# Reading a minibinder's interface with a NIPSNAP domain-containing protein

A tryptophan sits in a helix of this target, a NIPSNAP domain-containing protein from Mycobacteriales, with a second tryptophan right beside it. The binding site spreads from this aromatic pair to nearby strands and the C-terminal tail. What follows is a ranked series of variants of an 89-residue minibinder, with substitutions chosen by a script and each variant compared with the running best. Every structure and outcome here was predicted by a model, and none has been tested in the laboratory.

Target sequence: MADQRIHIVDRVTTEPGRGRAFADAYLSDYVPQAVRTGMTLDRVLVSPPVWLEDDGNTVTAIWTVSGHEQWWQTAIARRFDAGFADFWDRVEPMVAQRSRSMAATAESVEDLCRV

Starting binder: STLAEEKAEQAKELIEELLLFLVMLRKKAHAMGLKDVKEKIMEFFAAYEKGDKERIIKVLEEIADMMEPIDKTTADYLRSIVKDLKKLQ

Computed backbone of the complex, before any changes:
Amino acid sequence: MADQRIHIVDRVTTEPGRGRAFADAYLSDYVPQAVRTGMTLDRVLVSPPVWLEDDGNTVTAIWTVSGHEQWWQTAIARRFDAGFADFWDRVEPMVAQRSRSMAATAESVEDLCRV
Amino acid sequence: STLAEEKAEQAKELIEELLLFLVMLRKKAHAMGLKDVKEKIMEFFAAYEKGDKERIIKVLEEIADMMEPIDKTTADYLRSIVKDLKKLQ
């Protein structure tokens, strides 16, 4: 039983004092539209697990899609639907740094890439 | 971070998205018997491993051209990413 799941990981370091505001915006504005494309939200993590006033928090969102086809459909939706870019534009003042990565469990990588 | 560092990070993320997409496209091209598309995708991987930035862009544009009559959405996706990669140069 080969694991075909692909994970999408957003990692956002916020401006000082903006951790809660960013996390709230992500959950209220980004999550519903991402769910509508077919992504499953595993969790949104906040580090440290204390809202900081004089420093930024790191907010990590972990998403799952069931395989390459679902991943591709969500990638198209995210690239061509202005709502995703609009979200990132709106939260830009709260964001010091952000990144997104695509990942799979180490043991599934060979099978995911097999022709 | 400096502007150059930010651009390099954005380019890295786009390339990682492309790697995943091209793995998927190669599987689909294989299933559809599209040998010329498969071969062009392997040219991309070779150029990527060599760090040949100009070749990477050219090969992506060629893949998009090949895919236009087969699956226009794939061609549009590739061209959109190429546009962003050129901005990060």
């Amino acid at each position: 039983m080969a694991d075909q799941r692909i994970h999408i990981v957003d990692r956002v370091t916020t401006e000082p004092g903006r951790g809660r505001a960013f996390a709230d915006a992500y959950l209220s504005d980004y999550v519903p539209q991402a769910v509508r494309t077919g992504m499953t939200l595993d969790r949104v993590l906040v580090s440290p697990p204390v809202w900081l006033e004089d420093d930024g928090n790191t907010v990590t969102a972990i998403w799952t899609v069931s395989g390459h086809e679902q991943w591709w459909q969500t990638a198209i939706a995210r690239r061509f639907d202005a709502g995703f870019a609009d979200f990132w534009d709106r939260v830009e003042p709260m964001v010091a740094q952000r990144s997104r990565s695509m990942a799979a469990t180490a043991e599934s990588v060979e099978d995911l890439c097999r022709v | 971070s400096t502007l150059a560092e930010e651009k390099a990070e954005q380019a890295k993320e786009l390339i990682e998205e492309l790697l995943l997409f091209l793995v998927m496209l190669r599987k689909k091209a294989h299933a559809m018997g599209l040998k010329d598309v498969k071969e062009k995708i392997m040219e991309f991987f070779a150029a990527y491993e060599k760090g040949d930035k100009e070749r990477i862009i050219k090969v992506l544009e060629e893949i998009a051209d090949m895919m236009e009559p087969i699956d226009k959405t794939t061609a549009d996706y590739l061209r959109s990413i190429v546009k962003d990669l050129k901005k990060l140069q």

The starting binder met the target with two helices. Helix 1 ran from the strand residues S99 and R100, across W71 and W72, to the tail ending at V115. Helix 4 lay against the target's A75, I76, R79 and F80.

## The target's tail

The first trial made H30F in helix 1 and was predicted to be tolerated, with no gain, so the starting design remained the running best. Both rings rested against the target's V115, and the greasier phenylalanine found no additional partner. Nearby, the binder's R26 lost its hydrogen bond to the backbone of target C113.

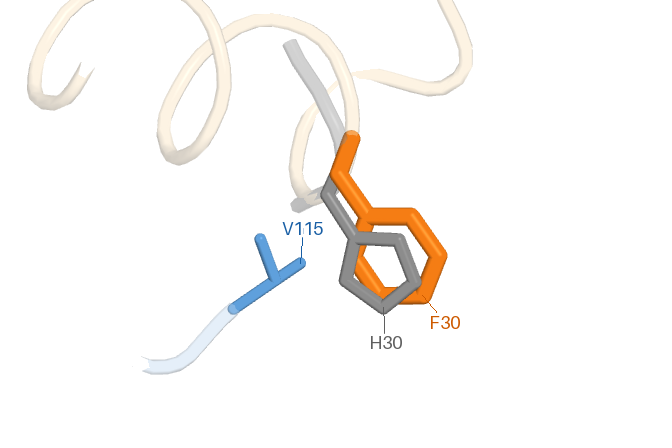
H30F beside target V115, with the old side chain in gray, the new one in orange and the target in blue. The close-ups each come from a single predicted structure, whose polar contacts are dashed; the text counts only contacts that most of the models share.

R26Y, one helical turn earlier, left the modelled interface about level and was not kept. Tyrosine preserved the arginine's contact with target V115 but gave up the bond to C113, while binder E17 picked up a contact with target M102. The C113 bond therefore seemed dispensable.

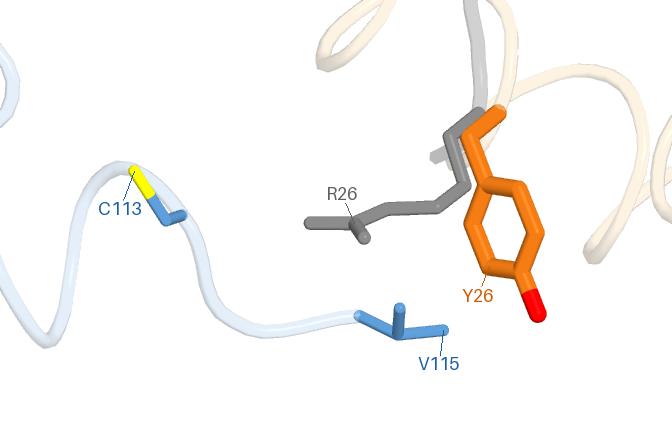
R26Y with the target's C113 and V115.

## Along the strand

With E13D, earlier in helix 1, the modelled interface improved, and this variant became the running best. Glutamate had touched target S99 and hydrogen-bonded to the backbone of R100. Aspartate did both and also settled against R100, while binder E17 reached target M102. The same charge on a shorter, less flexible side chain may have suited the distance to the strand better.

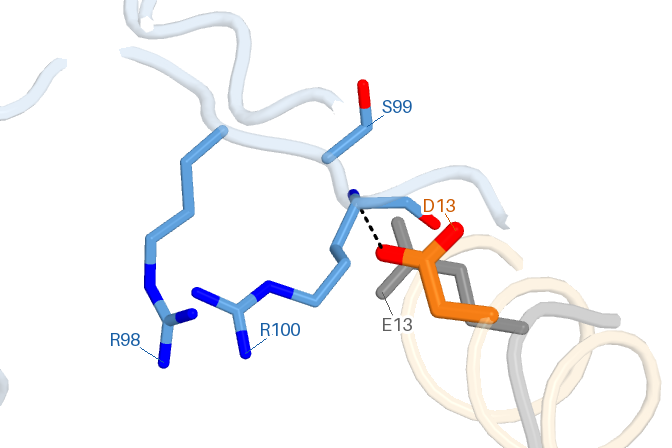
E13D with the target's R98, S99 and R100.

E9Y was predicted to be tolerated but brought no advantage, and it was set aside. The glutamate had only skimmed target Q97, R98 and S99, whereas tyrosine leaned on Q97. Over in helix 4, the binder's Y77 lost touch with target I76.

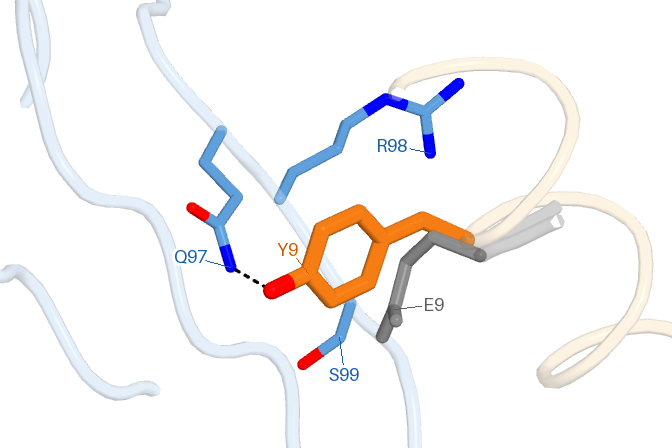
E9Y with the target's Q97, R98 and S99.

## From the tail to the tryptophan helix

The next trial combined R26P/K27H, and the modelled interface deteriorated sharply. Binder K27 had lain along target H68 and hydrogen-bonded to the backbones of L112 and R114, but histidine hardly reached this area. Proline lost the bond to C113 and only brushed V115, and the salt bridge from binder K28 to target E69 disappeared. Proline tends to disrupt helices and histidine lacks lysine's reach, so either could have been responsible. Neither was kept.

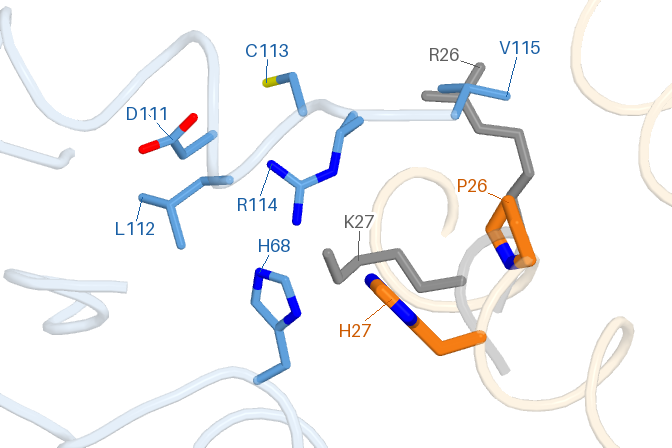
R26P/K27H with the target's H68 and the stretch from D111 to V115.

K28Y/Y77F made little difference to the prediction, and the running best stood. In helix 1, Y28 gave up the salt bridge to target E69 and found no stable partner. In helix 4, F77 covered target A75, I76, R79 and F80 just as tyrosine had, suggesting that the ring mattered more than its hydroxyl. Other shifts, including a new salt bridge from binder E17 to target R78, may have offset any loss.

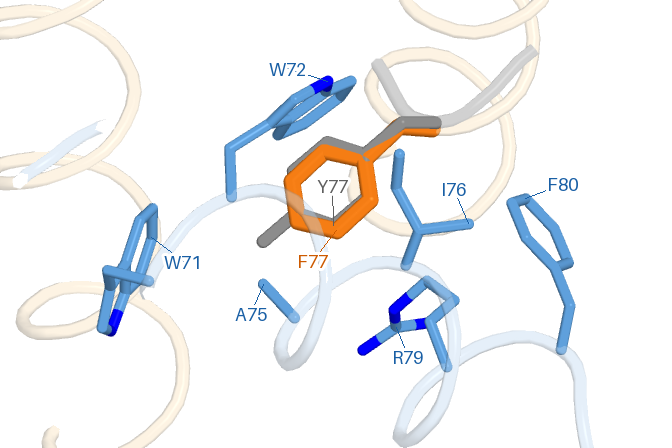
Y77F among target residues including A75, I76, R79 and F80.

L20V, in the middle of helix 1, was predicted to be tolerated, without displacing the running best. The smaller valine still met the target's I6, W71 and M102, a nonpolar patch suited to either side chain. The binder's F21 and M24 gained contacts with target I76 and I6 respectively, perhaps making up for the lost bulk.

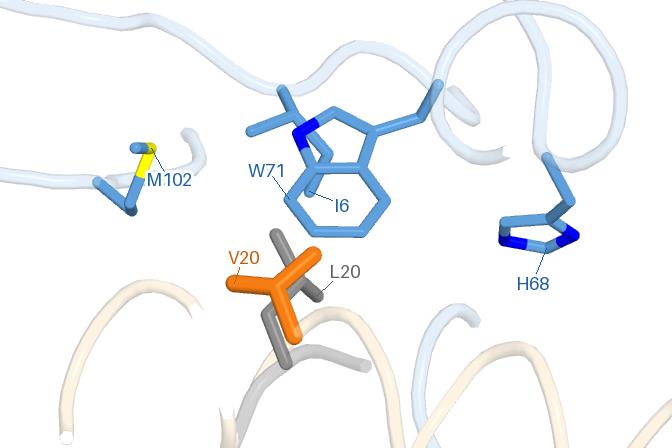
L20V with the target's I6, H68, W71 and M102.

## The strand and the aromatic centre

E9Q was predicted to be advantageous and joined E13D in the running best. Where glutamate had merely grazed the strand, glutamine rested on target S99. Removing the negative charge was probably not the whole explanation, since tyrosine had also done that. A slim, neutral amide may simply have fitted this polar spot better.

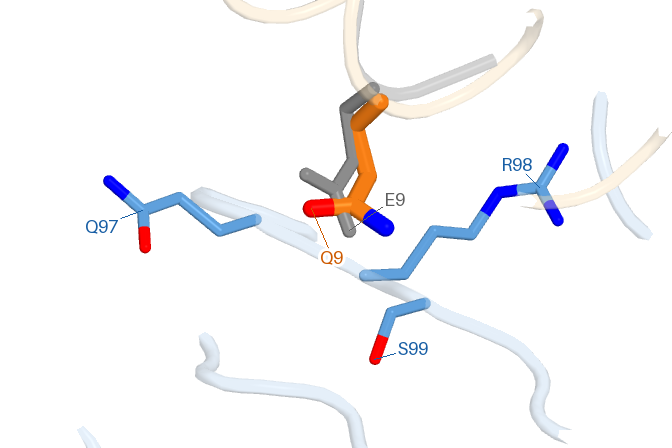
E9Q with the target's Q97, R98 and S99.

After F21K, the modelled interface deteriorated severely, and the substitution was dropped. The binder's phenylalanine had sat against target W71 and W72. With lysine, the binder could not be placed reliably, so there were no new contacts to interpret. One plausible cause was the cost of burying a charge in the nonpolar centre of the site.

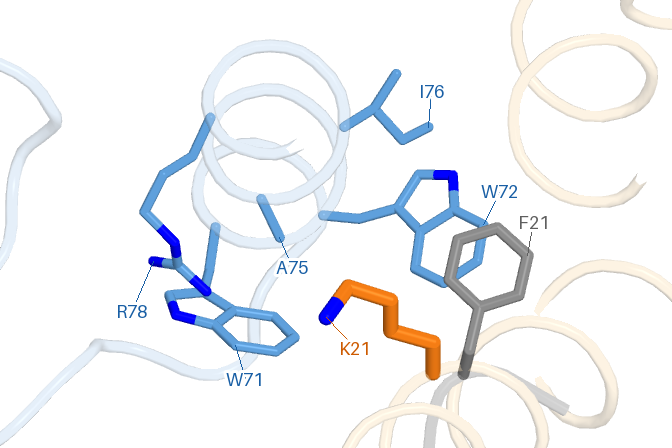
F21K with target residues including W71, W72 and I76.

The pair D13W/K27D was predicted to be damaging and was not carried forward. Tryptophan lay on target R100 and S101, without aspartate's hydrogen bond to the R100 backbone. At binder position 27, aspartate touched target V115 but lost H68 and the bonds to L112 and R114, consistent with a carboxylate being unable to donate hydrogen bonds as lysine does. Helix 1 thus lost polar attachments to both strand and tail, and their effects could not be separated.

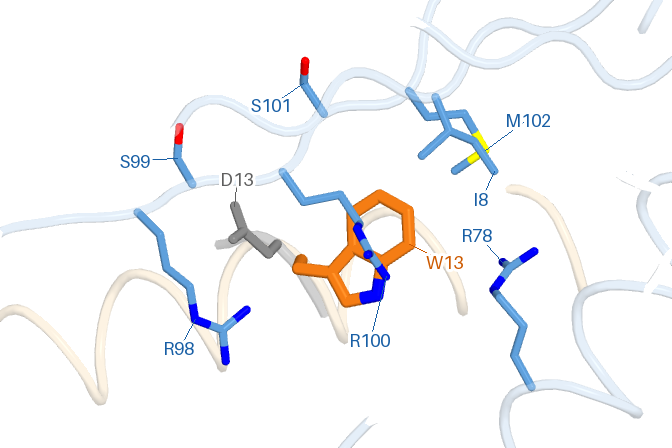
D13W with target residues including S99, R100 and S101.

E16V/T74I changed helices 1 and 4 together, and the modelled interface deteriorated greatly, leaving the running best unchanged. Binder E16 had been hydrogen-bonded to the backbone of target M102, which valine scarcely reached. Position 74 touched target W72 as either threonine or isoleucine. Elsewhere, binder D13, L20 and R26 lost their packing against target R100, I6 and V115 respectively. Such scattered losses suggested a shift in how helix 1 sat, though neither substitution could be singled out.

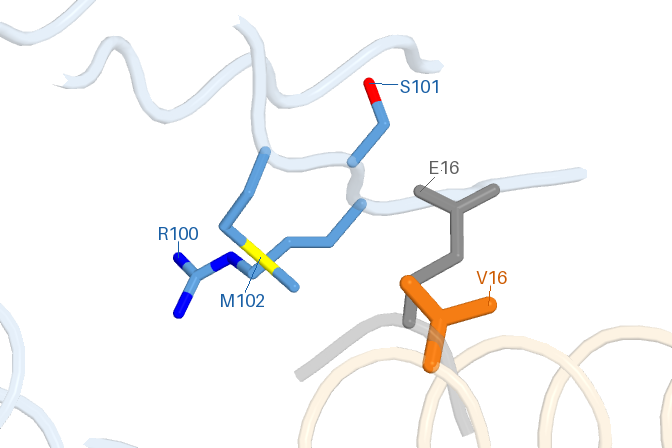
E16V with the target's R100, S101 and M102.

F21G was predicted to be tolerated, although with no gain it was not adopted. Glycine all but abandoned target W71 and W72, while binder Y77 gained a contact with W72 and lost one with F80. The contacts did not fully explain why removing a whole ring cost so little. The result did suggest that the trouble with F21K lay more in adding lysine than in removing phenylalanine.

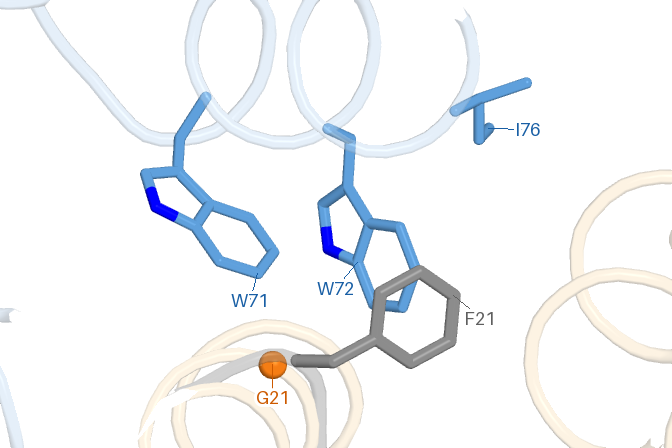
F21G with the target's W71, W72 and I76.

## Around the target's H68, W71 and W72

With M24I/I81G, the modelled interface improved greatly, and both substitutions entered the running best. In helix 1, methionine had touched target H68 and W72, and isoleucine added W71. In helix 4, glycine gave up most of I81's contact with target R79, which formed a new salt bridge with binder E17. The branched I24 may have fitted the rings more snugly, and G81 may have made room for the arginine, but neither was tested alone. Binder E16 also lost its bond to target M102, so that bond appeared not to be essential.

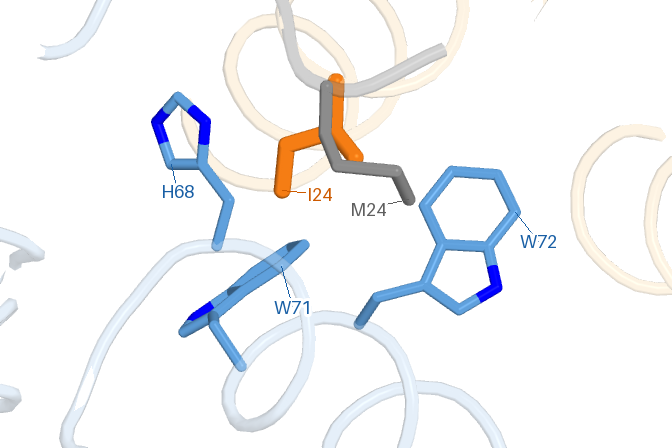
M24I with the target's H68, W71 and W72.

I24E was predicted to be damaging, so isoleucine stayed. Glutamate still touched target H68 and W72, and even hydrogen-bonded to H68, but it lost W71. Binder K27 also lost its bond to the backbone of target R114. The new hydrogen bond apparently did not repay the cost of placing a charge among aromatic rings.

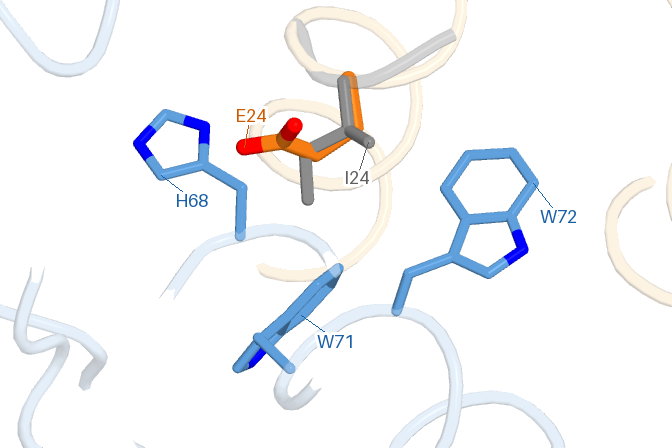
I24E with the target's H68, W71 and W72.

When F21I was tried, the modelled interface deteriorated, and phenylalanine was retained. In this running best the ring reached target W71, W72 and I76, whereas isoleucine met only the tryptophans. Lost contact alone seemed a weak explanation, given the glycine result. Isoleucine's branched shape may have fitted poorly, or the ring may have mattered more once M24I/I81G was present.

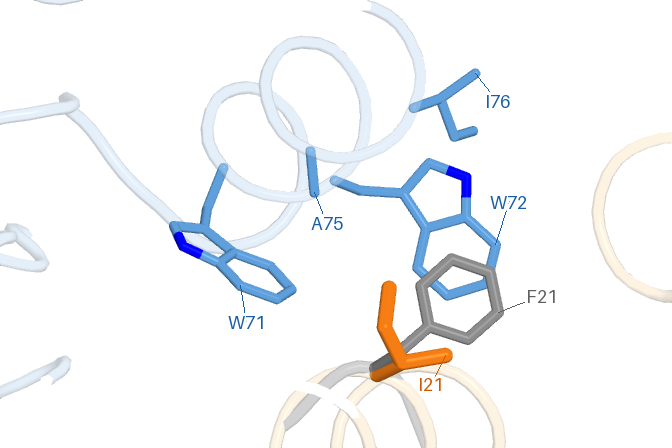
F21I with the target's W71, W72, A75 and I76.

L20M left the modelled interface about as good as before and was not kept. Methionine held on to leucine's contacts with target I6 and W71 but not M102. As with valine, this patch seemed to accept a different nonpolar shape.

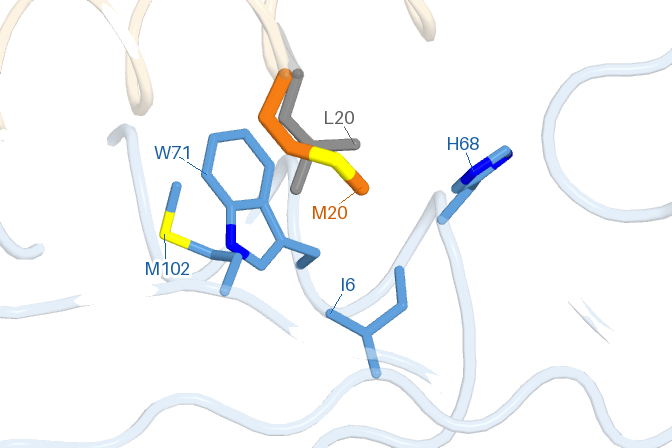
L20M with the target's I6, H68, W71 and M102.

## The whole interface

The best design overall carried E9Q/E13D/M24I/I81G. Its modelled interface was greatly improved over the start and was predicted with confidence.

Final binder: STLAEEKAQQAKDLIEELLLFLVILRKKAHAMGLKDVKEKIMEFFAAYEKGDKERIIKVLEEIADMMEPIDKTTADYLRSGVKDLKKLQ

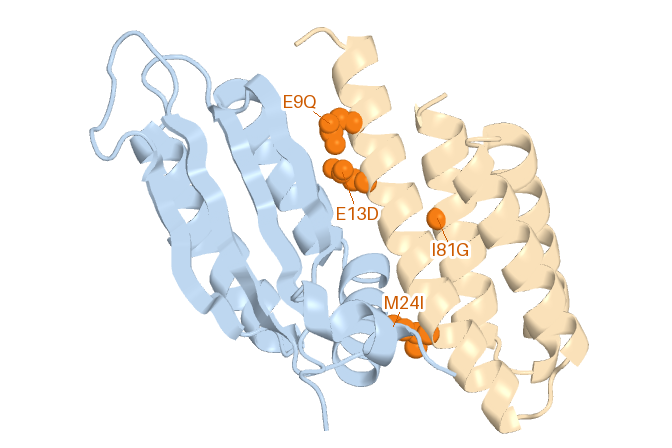
The final complex, with the target in pale blue, the binder in pale orange and the side chains that differ from the start as orange spheres.

## What the target wants from a binder

The predictions favored a nonpolar centre on helix 1, with binder positions 20, 21 and 24 gathered around target W71 and W72. Position 20 accepted leucine, valine or methionine. Position 21 did well with phenylalanine, though glycine was tolerated in the one setting tested. Isoleucine at 24 was favored together with glycine at 81.

Polar contacts flanked this centre. At the target's strand, the predictions preferred binder Q9 against S99 and the short, acidic D13 bonded to the R100 backbone. At the tail, the favored designs kept the long, positive K27 bonded to the backbones of target L112 and R114, while binder positions 26, 28 and 30 tolerated aromatic replacements. On helix 4, they had an aromatic ring at 77 over target A75, I76, R79 and F80, with binder S80 and D84 as polar partners for R79.

The substitutions to avoid, by these predictions, were those that put a charge in the centre, F21K and I24E, along with the branched F21I. The pairs R26P/K27H, D13W/K27D and E16V/T74I were also disfavored, although the share of each member remained unknown.